# A nanobody against a polar face of a META domain

A charged side chain on a protein surface is well served by water, so a binder that covers it must offer something in return. That is the problem posed by this site on a META domain-containing protein from a Flavobacteriales bacterium, where acidic and basic groups lie beside glycines and aromatic rings. All structures and binding effects here are model predictions, and experiments might tell a different story.

The target sequence: MRLFLFVIIIILLSCKKNDESLYNEWNLISYIKGPGEVITNSGFRIKINFYQNENFTVKMNTNMCQGNFSAGVREFNVINLSCDTFCCDSNLSVEAINLIKDSVETYNINGKTLKLYGGNFTKLEFTIAEL

The starting nanobody: QVQLVESGGGLVQAGGSLRLSCAASGIIFDDSIMAWYRQDPGKQRALVARIKTNGNTKYDDSVKGRFTISRDNAKNTVHLQMNSLKPEDTAVYYCNARQLGGPPEYWGQGTQVTVSS

Here is the predicted structure of the unmutated complex.
């Protein structure tokens, strides 16, 4: 009886924690760069997985990337990123990856939504990858 | 109410120096990423330099070794020391503040820097 209740509590805490953690798999849904430059998802796919050892991977339609990041409470930096160079991912995918690598410096998680922010209104918005 | 007030701009000869200052009020300065941007007429604003809450800095390649960004958390100020100025550094310079975790992003009114040849 006591052990069963302990297991239920652990499972509930784990589920809630995972939904609001950077250490998840995320699908890009849109990004903007600079004032007046809004780019919504149009046929490109970017899936990012952040691991607790501060390694991360990026899966595009054709190419994959891997690298390291540093994150604080709401601070975020890419330290390095190395990508395959097979032809061809869209220019929009490459642009989004370059914003993450070069411009993003802070993040916020709200429920199932991750937002990455850089200066001059740079924003990338992700939703958690389910199933 | 948030205010970012720039000062220290003006006219200077090539090879000269200027020091820009930005006084911030109405924000949590210790929780803000501070930056300087510049804008040529008809162009978009471009990052010149930014400084994180922990003092970590980043510079545009065109100004590395000539410009130095610094912050004084006790006075809620950020500075840009601009040395070895070139005519291509002529622009309106804007102070920028971003809170950690996303919006809001705040801008000063800008200060003109003019470098004569």
């Amino acid at each position: 009886m006591r052990l069963f209740l302990f297991v239920i509590i652990i499972i509930l805490l784990s589920c809630k924690k995972n939904d609001e953690s950077l250490y998840n798999e995320w699908n890009l849904i849109s990004y903007i760069k600079g004032p007046g430059e809004v780019i919504t998802n149009s046929g490109f796919r970017i899936k990012i997985n952040f691991y607790q050892n501060e390694n991360f991977t990026v899966k595009m339609n054709t190419n994959m990337c891997q690298g390291n990041f540093s994150a604080g409470v709401r601070e975020f930096n890419v330290i390095n990123l190395s990508c395959d160079t097979f032809c061809c991912d869209s220019n929009l995918s490459v642009e989004a990856i370059n914003l993450i690598k070069d411009s993003v410096e802070t993040y916020n998680i709200n429920g199932k939504t991750l937002k990455l922010y850089g200066g001059n209104f740079t924003k990338l918005e992700f939703t958690i990858a389910e199933l | 109410q948030v205010q970012l007030v720039e000062s220290g701009g003006g006219l200077v000869q090539a090879g000269g120096s200027l020091r820009l200052s930005c006084a911030a009020s109405g924000i949590i300065f210790d929780d803000s990423i501070m930056a300087w941007y510049r804008q040529d007429p008809g162009k978009q604003r471009a990052l010149v330099a930014r400084i994180k809450t922990n003092g970590n800095t980043k510079y545009d390649d065109s100004v590395k070794g000539r410009f130095t960004i610094s912050r004084d958390n006790a006075k809620n100020t950020v500075h840009l020391q601009m040395n070895s100025l070139k005519p291509e550094d002529t622009a309106v310079y804007y102070c920028n503040a971003r809170q950690l975790g996303g919006p809001p992003e705040y801008w000063g009114q800008g200060t003109q820097v003019t470098v004569s040849s």

Residues are numbered sequentially along each chain, without an antibody numbering scheme. Each mutant is compared with the parent sequence, meaning the best design so far, and every replacement is in the binder. Both chains have a Glu105, so ownership matters.

## The edges of the site

What does D31E+S32N+E105Q do? In CDR1, the binder's Asp31 forms a salt bridge with target Arg74, while Ser32 has no lasting contact. Its Glu105, in CDR3, rests on target Gly119 and Asn120 and hydrogen-bonds to the backbone of Asn120 and Phe121. The mutant is a poorer predicted binder. It has no reliable modelled pose, and the three replacements cannot be judged separately.

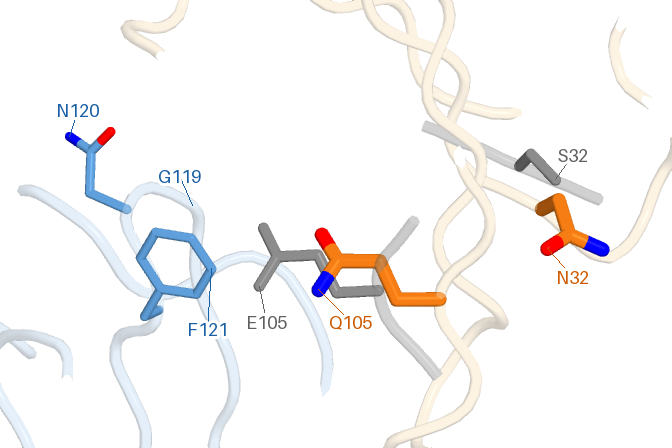
E105Q and S32N with target Gly119, Asn120 and Phe121; in the close-ups, old side chains are gray, new ones orange and target residues blue. Throughout, dashed lines are the polar contacts of just the one model drawn; the text goes by what most predictions agree on, which may be fewer bonds.

## Around the target's glutamates

How does K52R fare in CDR2, where the binder's lysine hydrogen-bonds to target Asn77 and lies against target Glu105? It is expected to enhance affinity. Arginine keeps those contacts, packs against Asn77 and adds hydrogen bonds to the backbone of target Phe76 and Glu105, while binder Ile33 settles against that same glutamate. The broad guanidinium group probably reaches more acceptors than lysine's single amino group can. K52R joins the parent sequence.

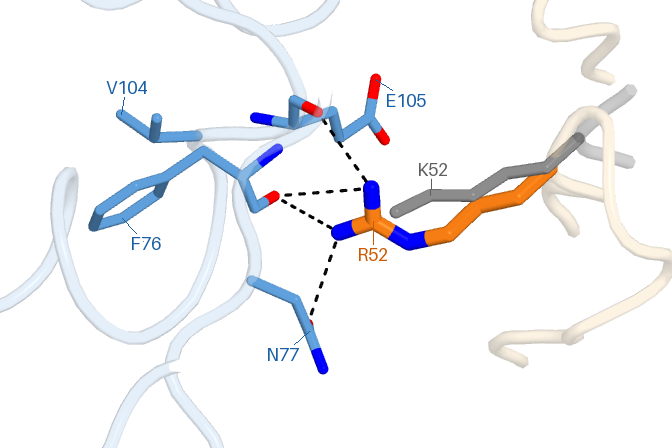
K52R with target Phe76, Asn77, Val104 and Glu105.

What about the opposite exchange, R98K, in CDR3? The binder's Arg98 makes a salt bridge with target Glu105 and touches Gly119. This replacement is predicted to be very harmful, and no dependable pose emerges. Lysine preserves the charge, so its different reach and hydrogen-bonding geometry may be the difficulty in this parent sequence.

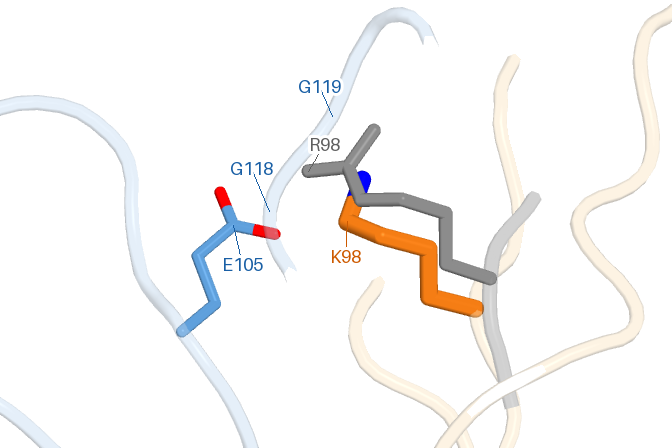
R98K with target Glu105, Gly118 and Gly119.

## CDR3 beside the target's Tyr117

What follows from G102T, at a binder glycine that only grazes target Thr106 and Tyr117? Affinity is expected to fall. Threonine finds no stable partner, and the backbone hydrogen bond from binder Gly101 to target Thr106 disappears. Binder Arg98 also shifts from target Gly119 to Tyr117. A branched residue may disturb a loop shape that glycine allows.

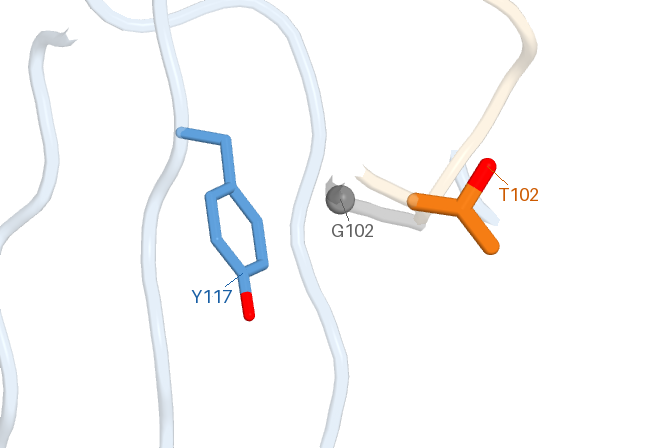
G102T with target Tyr117.

And P103L next door, where the binder's proline packs against target Tyr117? This mutant is a much poorer predicted binder. Leucine makes no persistent contact, and binder Gly101 again loses its bond to Thr106. Binder Arg98 leaves target Gly119 for Thr106 and Tyr117, and Leu100 meets target Arg74, but these gains do not compensate. Proline probably both fits the aromatic ring and braces the loop.

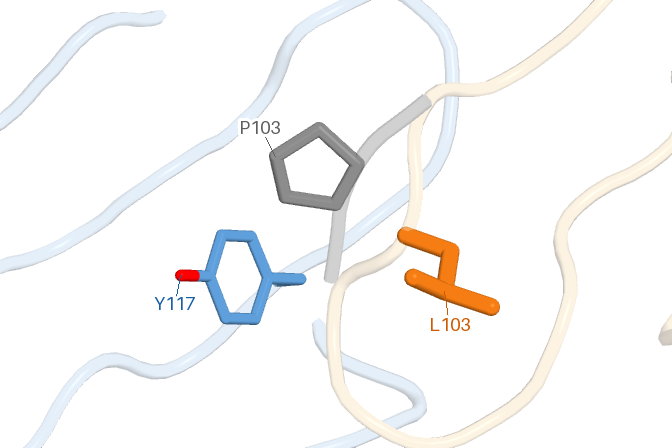
P103L with target Tyr117.

## Across the binding loops

What happens with N54D, at a CDR2 asparagine with no regular target partner? The replacement is predicted to be harmful. It puts a negative charge near target Glu75, and the neighbouring contacts rearrange. Binder Arg52 gains target Ser70 and Glu75 but gives up its Phe76 bond and Asn77 packing. Binder Thr53 gains a backbone bond to Glu75, while Tyr37 loses its packing on target Asn120. Repulsion may contribute, though it is hard to separate from these shifts.

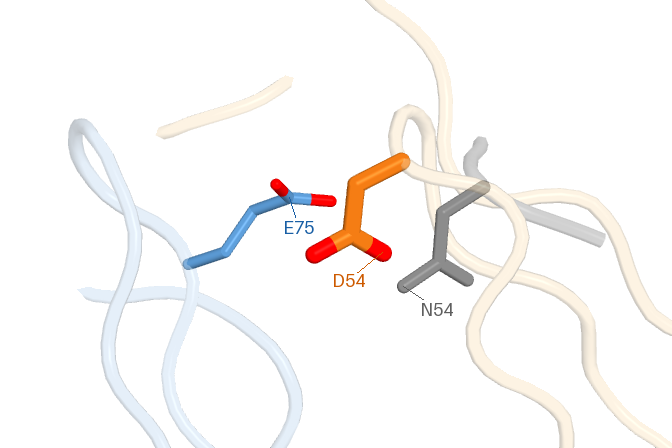
N54D with target Glu75.

How does CDR3 respond to L100V+P103L+E105T? The binder's Leu100 lies on target Glu75, Pro103 on Tyr117, and Glu105 along the stretch from Gly119 to Phe121. A large drop in affinity is expected, with no credible pose. P103L could account for it, given its effect alone, so we learn little about the other two.

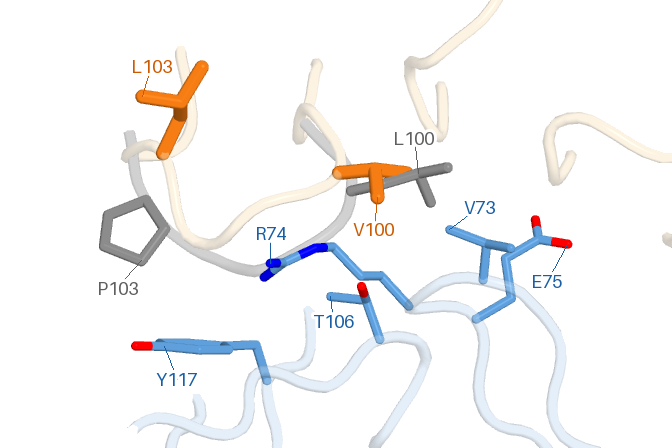
L100V and P103L, with the mutant laid onto the parent's pose beside target Arg74, Glu75, Thr106 and Tyr117.

What should we expect from R52I+K58N+G101W? The binder's Arg52 hydrogen-bonds to target Phe76, Asn77 and Glu105, Lys58 to the backbone of Asp102, and Gly101 to Thr106 through its own backbone. The result is a far poorer predicted binder that cannot be placed with confidence. Lost positive charges, lost hydrogen-bond donors and added bulk in CDR3 are all plausible causes.

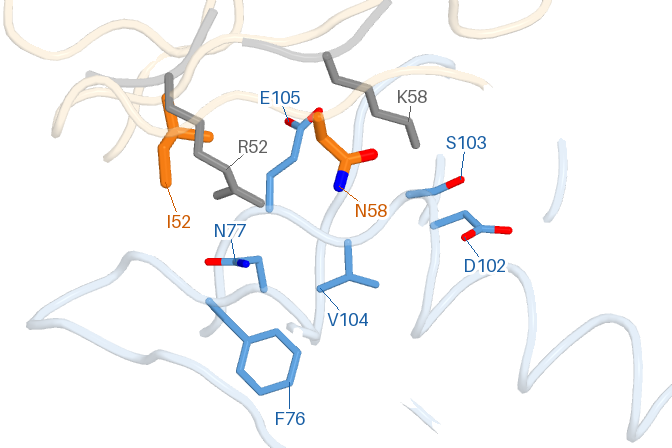
R52I and K58N with target Phe76, Asn77, Asp102 and Glu105.

Where does R52I+L100V+G101D lead? It alters the same binder arginine and glycine, along with the leucine resting on target Glu75. This combination is predicted to be very harmful, and the pose is again uncertain. The shared R52I is a suspect because isoleucine cannot supply arginine's hydrogen bonds, but neither mutant isolates it.

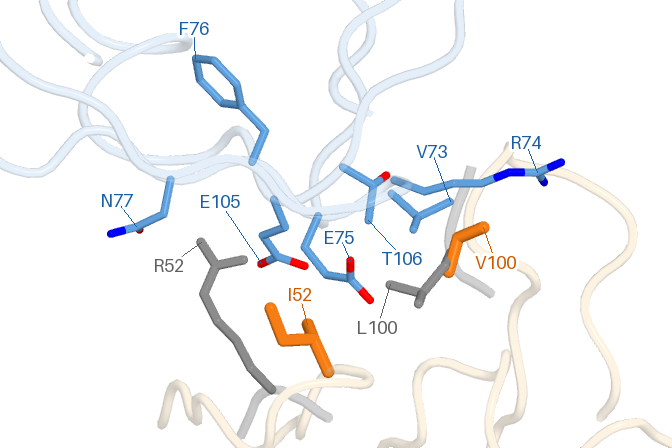
R52I and L100V with target Glu75, Phe76, Asn77 and Glu105.

Does one methyl group matter in I33V, where the CDR1 isoleucine packs against target Glu105? The replacement is expected to reduce affinity sharply, and leaves no trustworthy pose. Even a glutamate has a hydrocarbon stem to pack against, and valine may be too short to reach it.

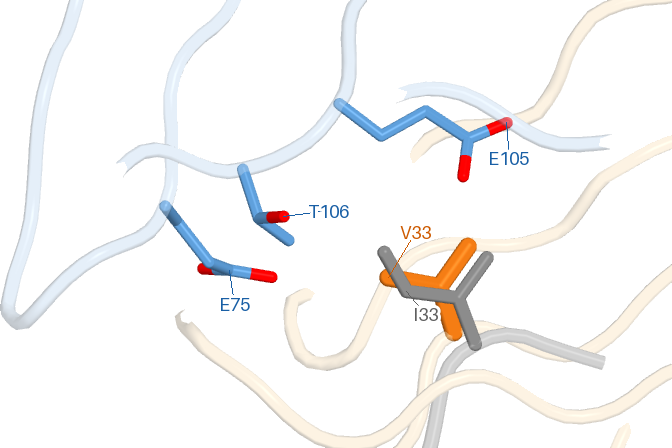
I33V with target Glu75, Glu105 and Thr106.

What do S32N+N54D+R98K do together? The binder's Ser32 and Asn54 lack steady contacts, while Arg98 pairs with target Glu105 and touches Gly119. The mutant is a better predicted binder, although N54D and R98K were each unfavourable alone. Lys98 packs on target Glu105 and Gly118 without the salt bridge, Asp54 sits near target Glu75, and Asn32 has no lasting partner.

Elsewhere, binder Ile33 gains target Glu75, Arg50 bonds to Asn77, and Arg52 bonds to Ser70. Arg52 loses its Phe76 bond and Asn77 packing, and binder Tyr37 its packing on target Asn120. The contacts do not clearly explain the reversal, and no single replacement can take the credit. All three enter the parent sequence.

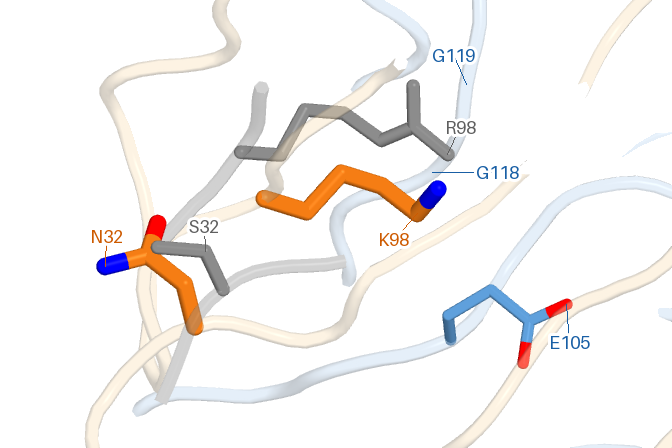
R98K and S32N with target Glu105, Gly118 and Gly119.

## The CDR3 glycine and CDR1

How does G102T behave in this new setting, where the binder's glycine still just brushes target Thr106 and Tyr117? It is predicted to be very harmful. No reliable pose remains, which again suggests that glycine matters for the shape of the loop.

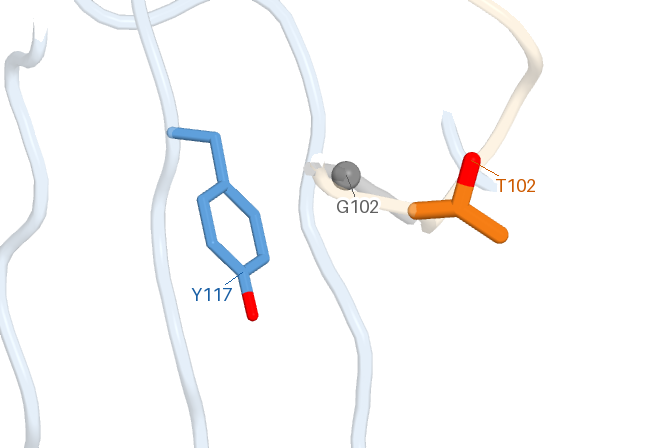
G102T in the updated parent sequence, with target Tyr117.

What of D31E+I33V+G102T? The binder's Asp31 now has no steady partner, Ile33 lies against target Glu75 and Glu105, and Gly102 skims the surface. This is a much poorer predicted binder, without a convincing pose. I33V and G102T have each been damaging alone, so the effect of D31E is hidden.

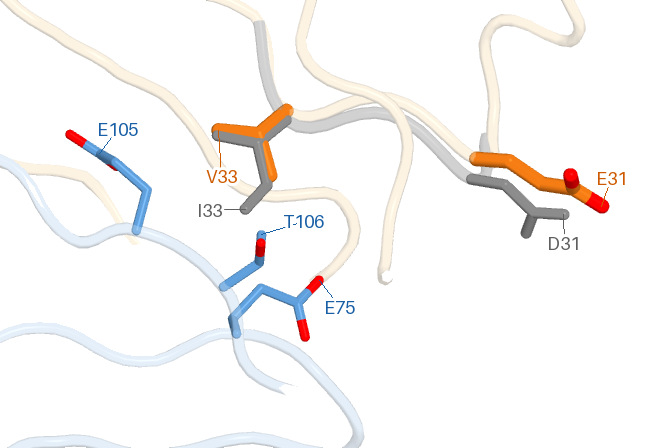
I33V and D31E with target Glu75, Glu105 and Thr106.

Is the picture different for D30S+I33V+G102T, which takes the same pair and changes a binder aspartate with no stable target contact? Affinity is again expected to drop steeply, and the pose is unresolved. Removing that negative charge does not rescue the pair, but its own effect remains unknown.

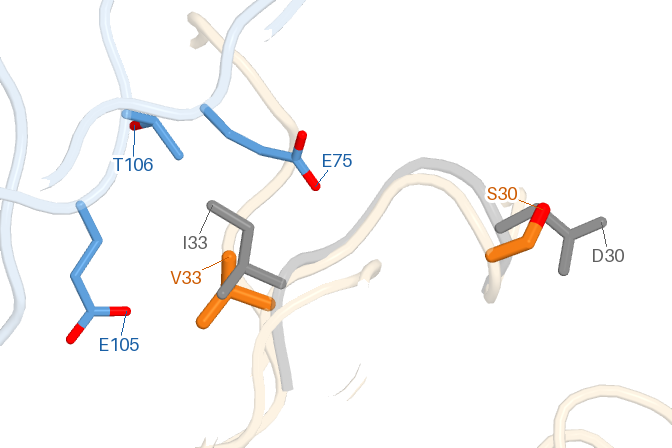
I33V and D30S with target Glu75, Glu105 and Thr106.

## Near the target's Glu75 and Thr106

What does T53I bring to CDR2? The binder's threonine packs on target Glu75 and hydrogen-bonds to it through both side chain and backbone. The replacement is predicted to be strongly harmful. Isoleucine keeps the packing and backbone bond but has no hydroxyl to offer the carboxylate. Farther away, binder Glu105 loses its packing on target Phe121, and Trp107 leaves Asn120 and Phe121. Losing the hydroxyl may therefore change how the whole nanobody sits.

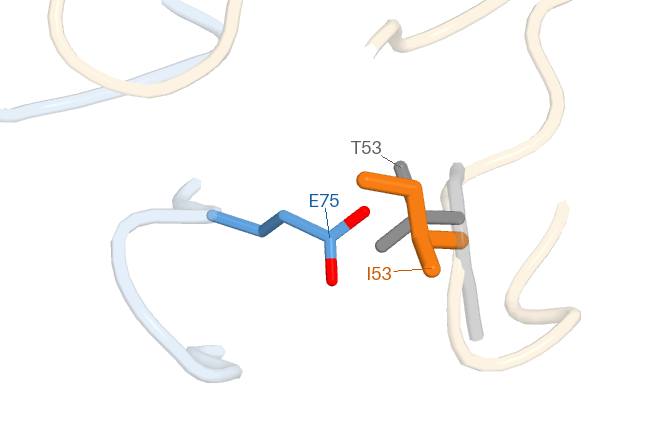
T53I with target Glu75.

How about Q99P, at a CDR3 glutamine in only glancing contact with target Thr106? It is expected to reduce affinity greatly, with no well-defined pose. So light a contact hardly explains this. Proline restricts the backbone and removes its amide hydrogen, which could distort the loop.

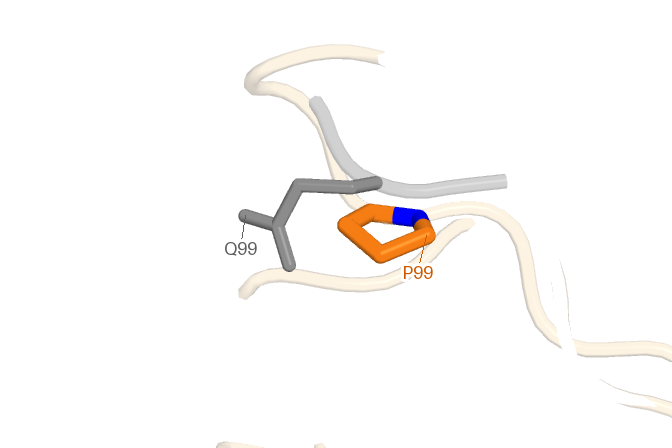
Q99P, with no target residue close enough to be drawn.

What happens when I33V+Q99P+G102T combines changes at the binder's isoleucine, which touches both target glutamates, and at the two CDR3 residues that graze target Thr106? The mutant is a far poorer predicted binder and has no dependable pose. That agrees with each replacement's effect alone.

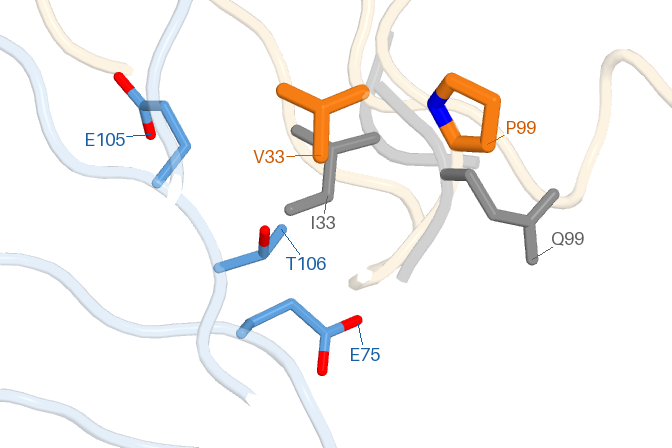
I33V and Q99P with target Glu75, Glu105 and Thr106.

## What this target wants

The best design carries S32N+K52R+N54D+R98K. It is a much better predicted binder than the starting nanobody, with moderate confidence in its modelled interface.

Its sequence: QVQLVESGGGLVQAGGSLRLSCAASGIIFDDNIMAWYRQDPGKQRALVARIRTDGNTKYDDSVKGRFTISRDNAKNTVHLQMNSLKPEDTAVYYCNAKQLGGPPEYWGQGTQVTVSS

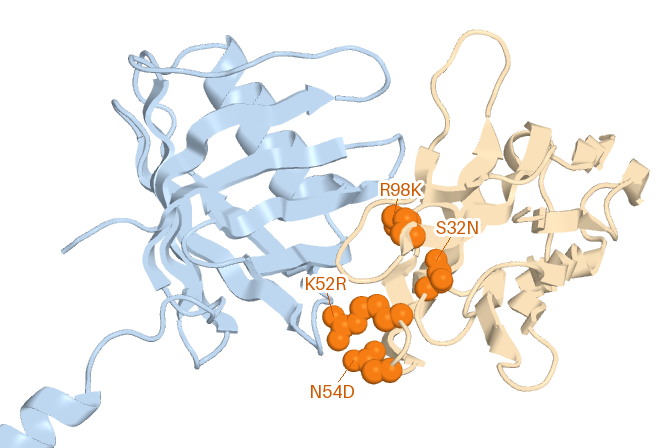
The final complex, with the target pale blue, the binder pale orange and side chains that differ from the start shown as orange spheres.

The predictions favor hydrogen-bond donors and close packing around the target's glutamates. On the binder, that means arginine at 52 to reach target Ser70 and Asn77, threonine's hydroxyl at 53 for Glu75, and isoleucine at 33 against both Glu75 and Glu105. Binder Arg50 and Lys58 form salt bridges with target Glu105, and Leu100 covers Glu75, though none is tested alone.

In CDR3, the predictions favor keeping Gln99, Gly102 and Pro103, probably to hold binder Gly101 at target Thr106 and the proline on Tyr117. The binder's Glu105 and framework Trp107 complete the modelled interface at target Asn120 and Phe121.

The changes to avoid are shortening the side chain at 33, removing the hydroxyl at 53, and placing proline at 99, threonine at 102 or leucine at 103. Asp54 and Lys98 are favored only together and alongside Asn32, so a replacement at this site needs to be judged in the sequence that will carry it.